# Side-chain changes in a minibinder against a DUF7344 protein

The target is a DUF7344 domain-containing protein from Halobacteriales, possibly a single domain of the full protein.

Target sequence: MDRVMDILANRHRRLMVLSLKRGGVETETDLMFRSSGREEAEMALRHTHLPKLEEAGYIEWNRETGEVSKGSRFDEIEPILELIENHSDELPPGWP

Starting binder sequence: MSDESRREMAERLRRFKRVMARFREEIDRRYGGSPKGPYYRRALRELAKLMREAAELARRRER

The two are predicted to dock like this:
Amino acid sequence: MDRVMDILANRHRRLMVLSLKRGGVETETDLMFRSSGREEAEMALRHTHLPKLEEAGYIEWNRETGEVSKGSRFDEIEPILELIENHSDELPPGWP
Amino acid sequence: MSDESRREMAERLRRFKRVMARFREEIDRRYGGSPKGPYYRRALRELAKLMREAAELARRRER
Repeated sequence: MDRVMDILANRHRRLMVLSLKRGGVETETDLMFRSSGREEAEMALRHTHLPKLEEAGYIEWNRETGEVSKGSRFDEIEPILELIENHSDELPPGWP
Repeated sequence: MSDESRREMAERLRRFKRVMARFREEIDRRYGGSPKGPYYRRALRELAKLMREAAELARRRER
């Protein structure tokens, strides 16, 4: 049930869902660019972060096109993301 | 820990407490009579723990 905290505990996952909230759609290419192109970060994105978000129902991930969009359960985290966005300049270092 | 670092930590904690209080007030306003209220309050409590841990880690890296 409380998969929200598992997802939001990692900064990369937080930034991904915040970006989806604002834009609604991302691509793997854009997400890889934000991870500074490091091989370890790209592997973690594909093999850990995107699968975790998909498994939680927060994203839909088309592995053939690379598109990432809001999943059927995205509304569960949206109120928390809204609060984070509205107070982003008051959060501790490393947040959002 | 230096006196400067301790003052910075105290200020960050005060600011953080004000932010978490505002989050709680917003959730209470939106969900105060709803079954979802307790759920979001718990989520905020856990989020506060993660943010507090991040602030403490950042302070230690400044040493």

The site on the target comprises the N-terminal segment from Met1 to Ala9, a helical stretch from Asp75 to His87, and a loop from Glu90 to Trp95. The 63-residue binder meets this largely nonpolar surface with two helices.

All structures and binding outcomes are computed predictions, not measurements. Each variant is made from, and compared with, the best design so far, called the baseline. Changes are always to the binder.

## 1. Val19Leu

Val19, in helix 1, rests against target His87 and Glu90. The Val19Leu variant is predicted to gain affinity and becomes the baseline. Leucine keeps both partners, while binder Leu50 gains target Leu8 and binder Met51 loses target Leu91. The longer side chain may fill the space better.

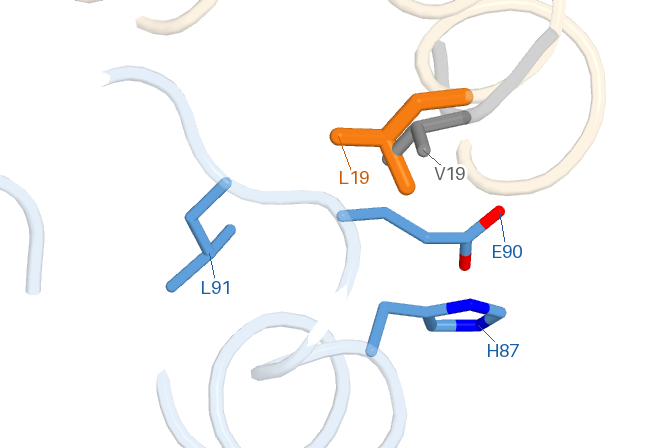
Val19Leu beside target His87, Glu90 and Leu91, with the old side chain gray, the new one orange and target residues blue. These views use one predicted model apiece and draw its polar contacts as dashes; a bond that most other predictions lack is treated as absent in the text.

## 2. Met51Glu

Met51, in helix 2, lies against target Pro92 and Trp95. Predicted affinity with Met51Glu is severely compromised, and the change is dropped. No reliable complex emerges, probably because a carboxylate is costly to bury against these nonpolar rings.

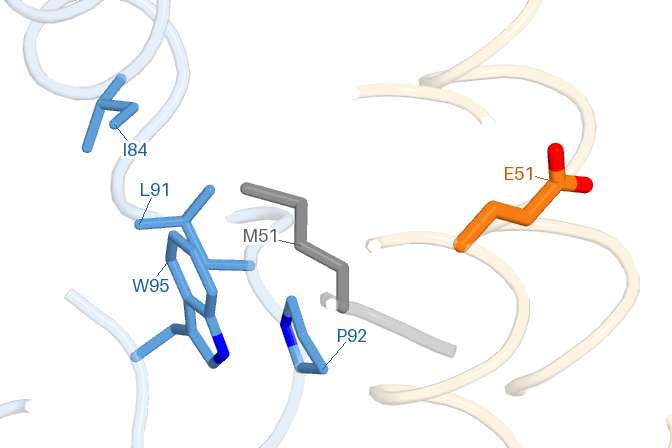
Met51Glu overlaid on the earlier pose, near target Pro92 and Trp95.

## 3. Leu19Gln, Ile27Gln and Ala43Trp

Leu19 touches target His87 and Glu90, Ile27 in helix 1 touches target Leu83, and Ala43 in helix 2 touches target Met1. With these changes, the binder is expected to bind far worse, so the baseline stands. The pose becomes uncertain. Two polar replacements may weaken packing, or tryptophan may crowd the interface.

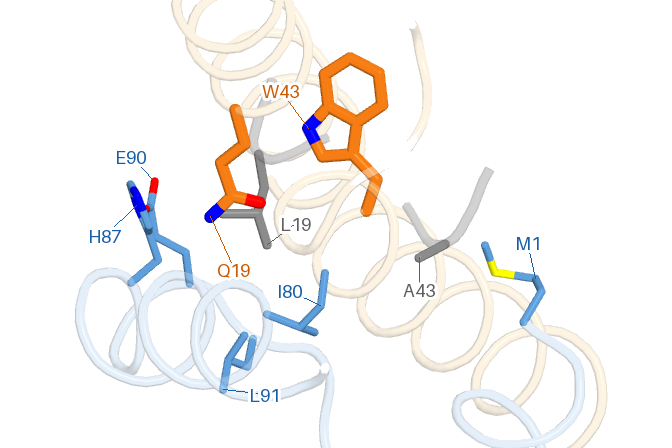
Ala43Trp and Leu19Gln overlaid on the earlier pose, near target Met1, His87 and Glu90.

## 4. Glu26Asn

Glu26, in helix 1, lies along target Leu83 and hydrogen-bonds to target His87. Against the baseline, Glu26Asn is predicted to be much the weaker binder and is discarded. It has no dependable pose. Asparagine is shorter and uncharged, so it may fail to reach the histidine.

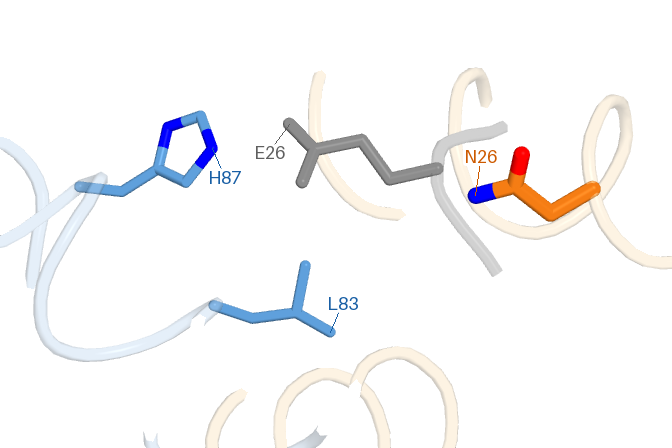
Glu26Asn overlaid on the earlier pose, near target Leu83 and His87.

## 5. Leu50Lys

Leu50, in helix 2, sits among target Met5, Leu8, Ala9 and Trp95. Under Leu50Lys, computed affinity falls, and leucine stays. Lysine keeps only the tryptophan contact, although binder Leu47 gains target Leu8 and binder Met51 regains target Leu91. A charged tip probably suits this hydrophobic patch poorly.

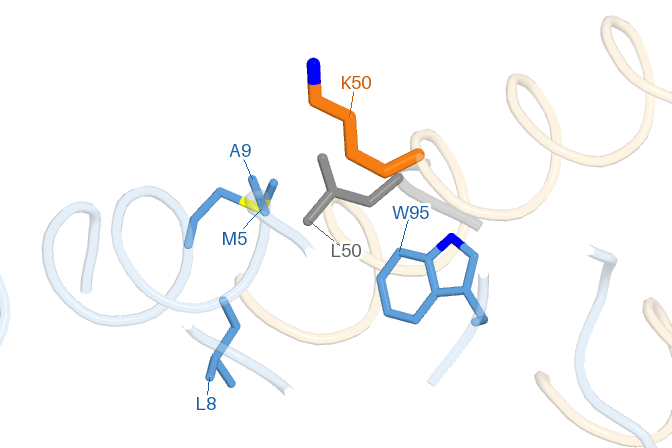
Leu50Lys with target Met5, Leu8, Ala9 and Trp95.

## 6. Leu19Arg and Leu44Ile

Leu19 meets target His87 and Glu90, while Leu44 in helix 2 only grazes target Ile80 and Leu83. The variant is predicted to lose much affinity and is set aside. Its placement is unresolved. Arginine could in principle pair with the glutamate, but lost leucine packing or isoleucine's different branching may matter more.

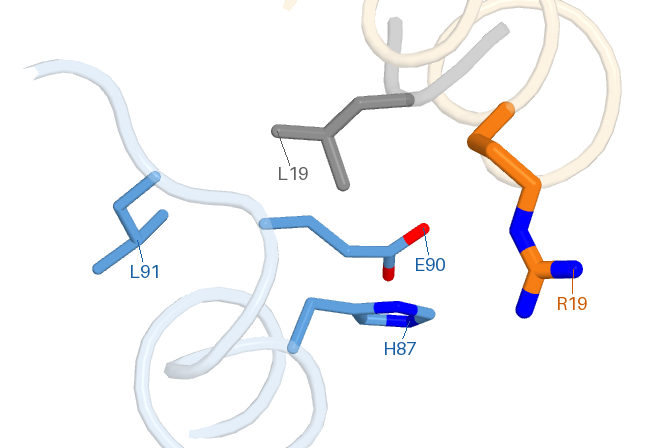
Leu19Arg overlaid on the earlier pose, near target His87, Glu90 and Leu91.

## 7. Arg22Tyr and Ala54Trp

Arg22, in helix 1, forms a salt bridge with target Glu90, and Ala54, in helix 2, brushes target Pro93 and Trp95. Modelled affinity is compromised, and neither change is kept. Tyrosine trades the salt bridge for contact with target His87, while tryptophan only skims the loop. Contacts shift elsewhere too, with binder Tyr39 and Arg42 leaving target Met1. The lost charge pair is one plausible cause.

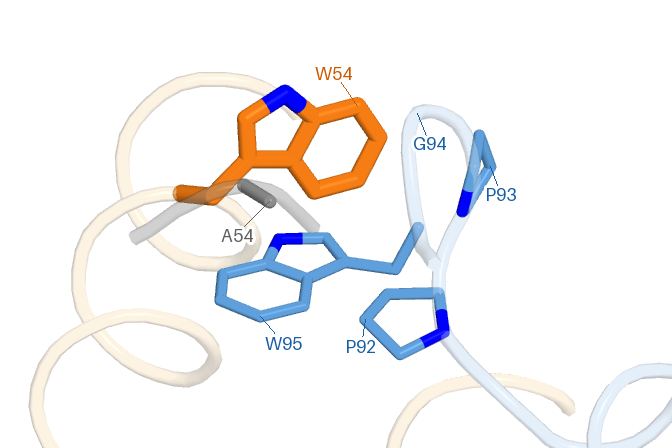
Ala54Trp with target Pro92, Pro93, Gly94 and Trp95.

## 8. Arg30Lys and Tyr39Trp

Arg30, in helix 1, forms a salt bridge with target Glu82, and Tyr39, in helix 2, touches target Met1. With both changes, the binder is expected to bind far better, and it becomes the baseline. Lysine preserves the bridge, while tryptophan spans target Met1, Val4 and Glu76. The broader ring could explain the gain, but neither change is tested alone.

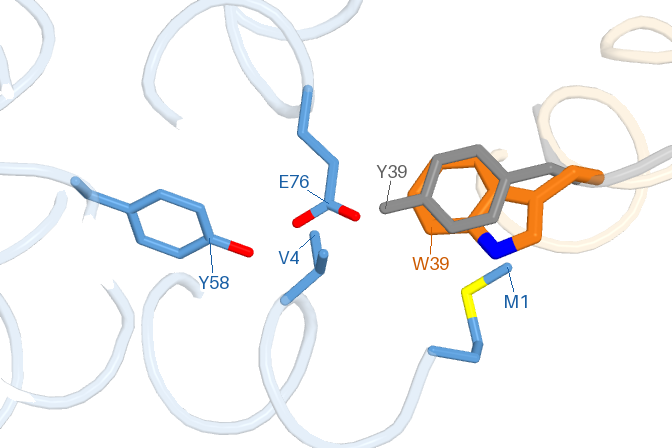
Tyr39Trp with target Met1, Val4, Tyr58 and Glu76.

## 9. Tyr31Phe and Glu46Gly

Tyr31, in helix 1, rests on target Pro79, and Glu46, in helix 2, on target Met5. This variant is predicted to be far weaker than the baseline and is dropped. No trustworthy pose results. Glycine removes a packing side chain and may loosen the helix, and the missing tyrosine hydroxyl could also contribute.

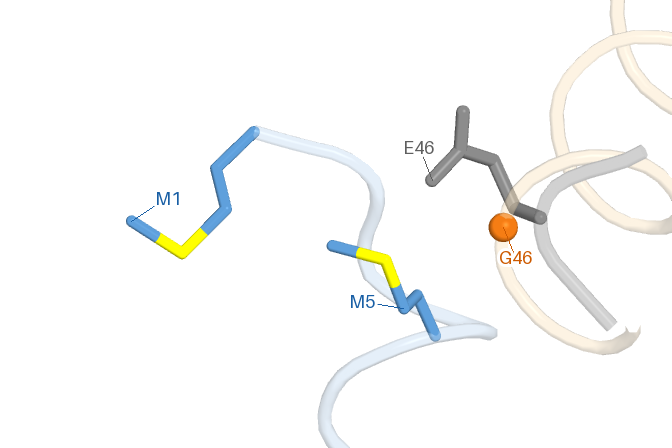
Glu46Gly with target Met1 and Met5.

## 10. Arg42Val and Met51Trp

In helix 2, Arg42 contacts target Met1, and Met51 contacts target Pro92 and Trp95. Computed affinity drops sharply, leaving the baseline in place. The binder cannot be placed reliably. Tryptophan may be too bulky where flexible methionine fits, and valine is both shorter than arginine and less suited to a helix.

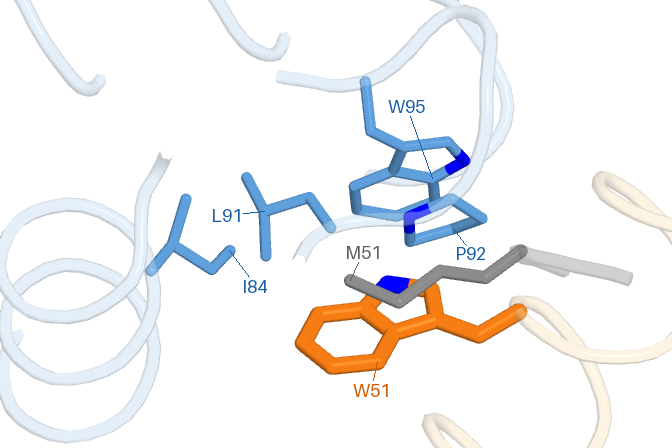
Met51Trp with target Ile84, Leu91, Pro92 and Trp95.

## 11. Glu26Gln and Ala54Met

Glu26 engages target Leu83 and His87, while Ala54 lightly touches target Pro93 and Trp95. A large loss of affinity is predicted, and both changes are discarded. The bound arrangement is uncertain. Glutamine matches glutamate in length, so alongside Glu26Asn this suggests that the charge matters, although methionine may share the blame.

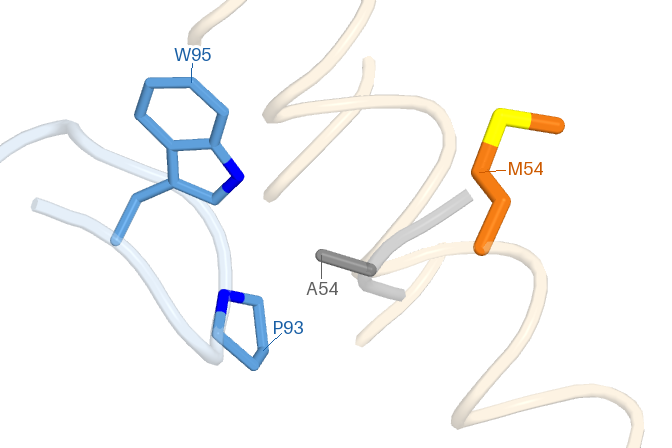
Ala54Met overlaid on the earlier pose, near target Pro93 and Trp95.

## 12. Ile27Tyr and Leu50Met

Ile27 touches target Leu83, and Leu50 fills the patch of target Met5, Leu8, Ala9 and Trp95. Predicted affinity is heavily compromised, so the baseline holds. No convincing complex forms. Both replacements can pack against nonpolar groups, which suggests that shape also matters at one or both positions.

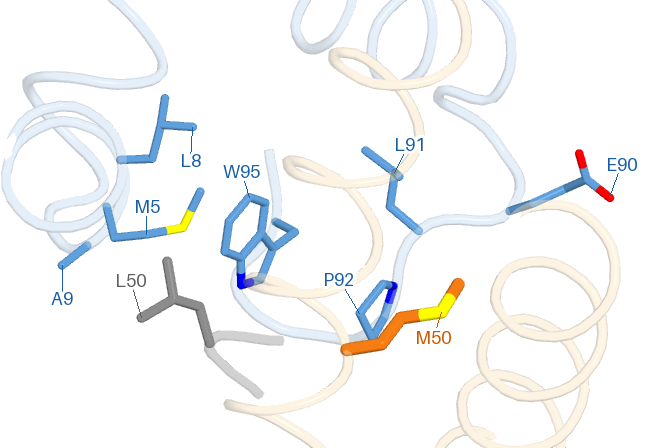
Leu50Met overlaid on the earlier pose, near target Met5, Leu8, Ala9 and Trp95.

## 13. Glu8Leu, Glu25Ala and Ala55Ile

Glu8 and Glu25, in helix 1, make no lasting target contact, and Ala55, in helix 2, grazes target Pro93. With these changes, the binder is expected to bind better, and all three enter the baseline. Isoleucine settles against target Pro92 as binder Phe16 leaves it, and binder Arg12 and Ala58 gain target Pro93. Better coverage of the loop may be responsible, though the other two changes could act indirectly.

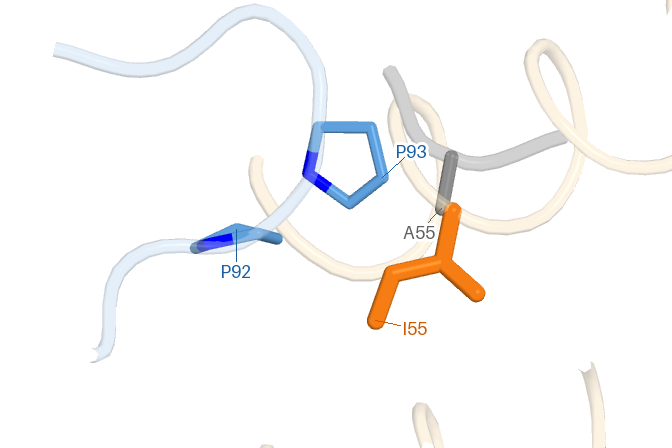
Ala55Ile with target Pro92 and Pro93.

## 14. Trp39Tyr, Ala54Ser and Arg63Gln

Trp39 covers target Met1, Val4 and Glu76, Ala54 brushes target Pro93 and Trp95, and the binder's terminal Arg63 has no stable partner on the target. The variant is predicted to bind about as well as the baseline, which is retained. Tyrosine keeps only target Met1, and contacts at the other two positions are unchanged. Tryptophan's extra reach thus seems dispensable here, which cautions against crediting it alone for variant 8.

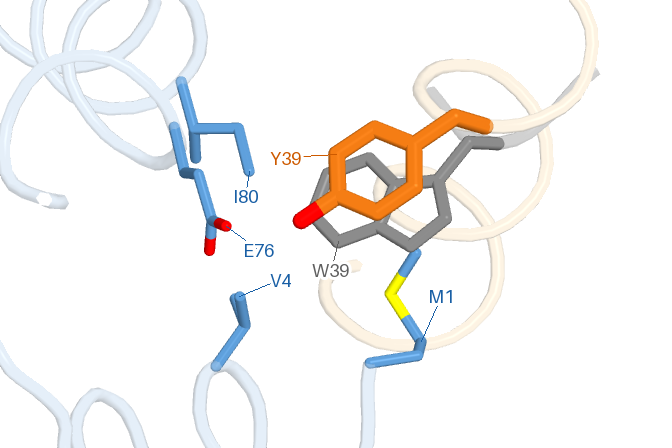
Trp39Tyr with target Met1, Val4, Glu76 and Ile80.

## 15. Tyr31Phe and Arg45Val

Tyr31 lies on target Pro79, whereas Arg45, in helix 2, has no persistent target contact. Computed affinity falls steeply, and the pair is dropped. Phenylalanine still meets the proline, but binder Tyr40 loses its hydrogen bond to the target Glu76 backbone, and binder Leu19 and Arg22 lose target Leu91 and His87, respectively. Local contacts do not explain these shifts. Tyr31Phe also appears in variant 9, which implicates the hydroxyl without isolating it.

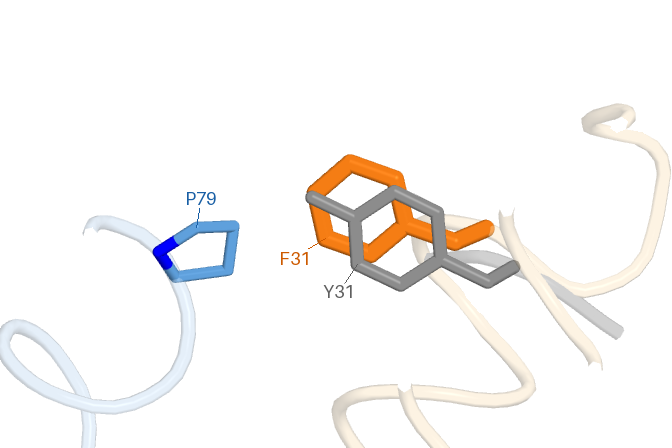
Tyr31Phe with target Pro79.

## 16. Ala54Ser

Ala54 sits at the edge of target Pro93 and Trp95. The Ala54Ser variant is predicted to keep roughly the baseline's affinity, and alanine stays. Serine makes the same glancing contacts, so this position appears to tolerate a small polar group.

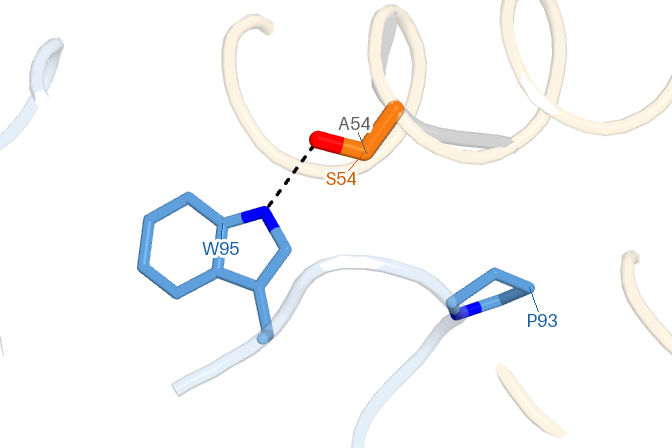
Ala54Ser with target Pro93 and Trp95.

## 17. Phe23Gln, Leu44Ile and Leu50His

Phe23, in helix 1, presses against target Leu83 and His87, Leu44 grazes target Leu83, and Leu50 meets target Leu8, Ala9 and Trp95. Modelled affinity is severely compromised, and the baseline is unchanged. No pose is well defined, probably because two hydrophobic anchors turn polar at once, although Leu44Ile may contribute.

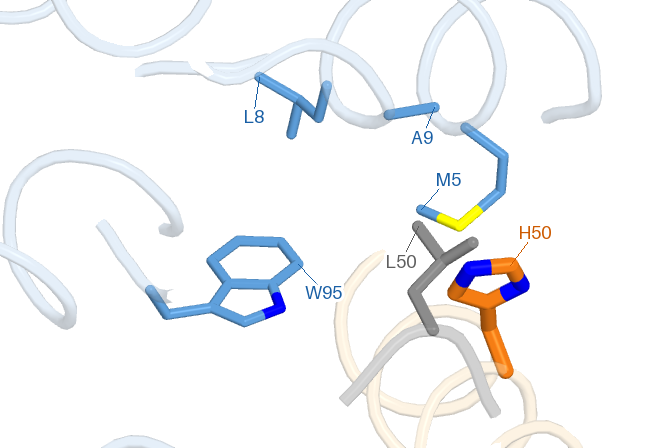
Leu50His with target Met5, Leu8, Ala9 and Trp95.

## 18. Leu19Tyr, Arg22His and Arg42Tyr

Leu19 touches target His87, Glu90 and Leu91, Arg22 meets target His87 and pairs with target Glu90, and Arg42 touches target Met1. With these changes, the binder is expected to bind far worse, and none is kept. Its position is unclear. Histidine is unlikely to sustain the salt bridge, and tyrosine at position 19 may crowd the target loop.

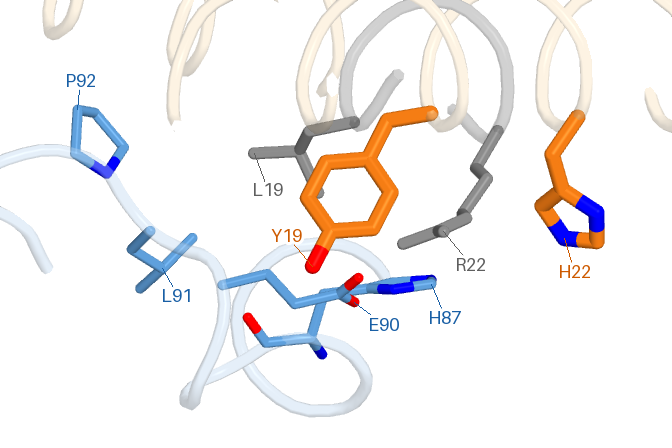
Leu19Tyr and Arg22His overlaid on the earlier pose, near target His87, Glu90 and Leu91.

## What the target wants from a binder

The best design is variant 13, which carries Glu8Leu, Val19Leu, Glu25Ala, Arg30Lys, Tyr39Trp and Ala55Ile. It is predicted to bind far better than the starting design, with a confidently modelled interface.

Final binder sequence: MSDESRRLMAERLRRFKRLMARFRAEIDRKYGGSPKGPWYRRALRELAKLMREAIELARRRER

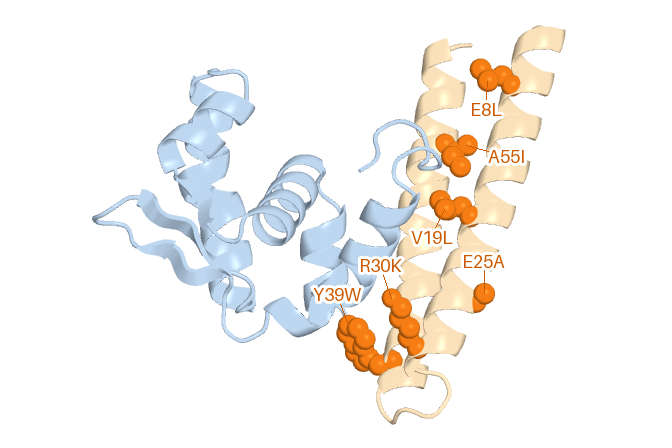
The final complex, with the target pale blue, the binder pale orange and side chains that differ from the start as orange spheres.

Along binder helix 1, the predictions favor nonpolar Leu19, Phe23 and Ile27 over target Leu83 and His87. Charged residues flank them: binder Glu26 hydrogen-bonds to target His87, and binder Arg22 and Lys30 pair with target Glu90 and Glu82. Binder Tyr31 and Tyr40 cover target Pro79, and Tyr40 also bonds to the target backbone.

Along helix 2, they favor tryptophan or tyrosine at 39 near target Met1, leucine at 50 against target Leu8, Ala9 and Trp95, and methionine at 51 and possibly isoleucine at 55 against target Pro92. Position 54 accepts alanine or serine.

The clearest things to avoid, each tested alone, are lysine at 50, glutamate at 51 and asparagine at 26. Combined changes also argue, less directly, against polar or aromatic replacements at 19 and 27, bulk at 51 or 54, and removal of the Tyr31 hydroxyl.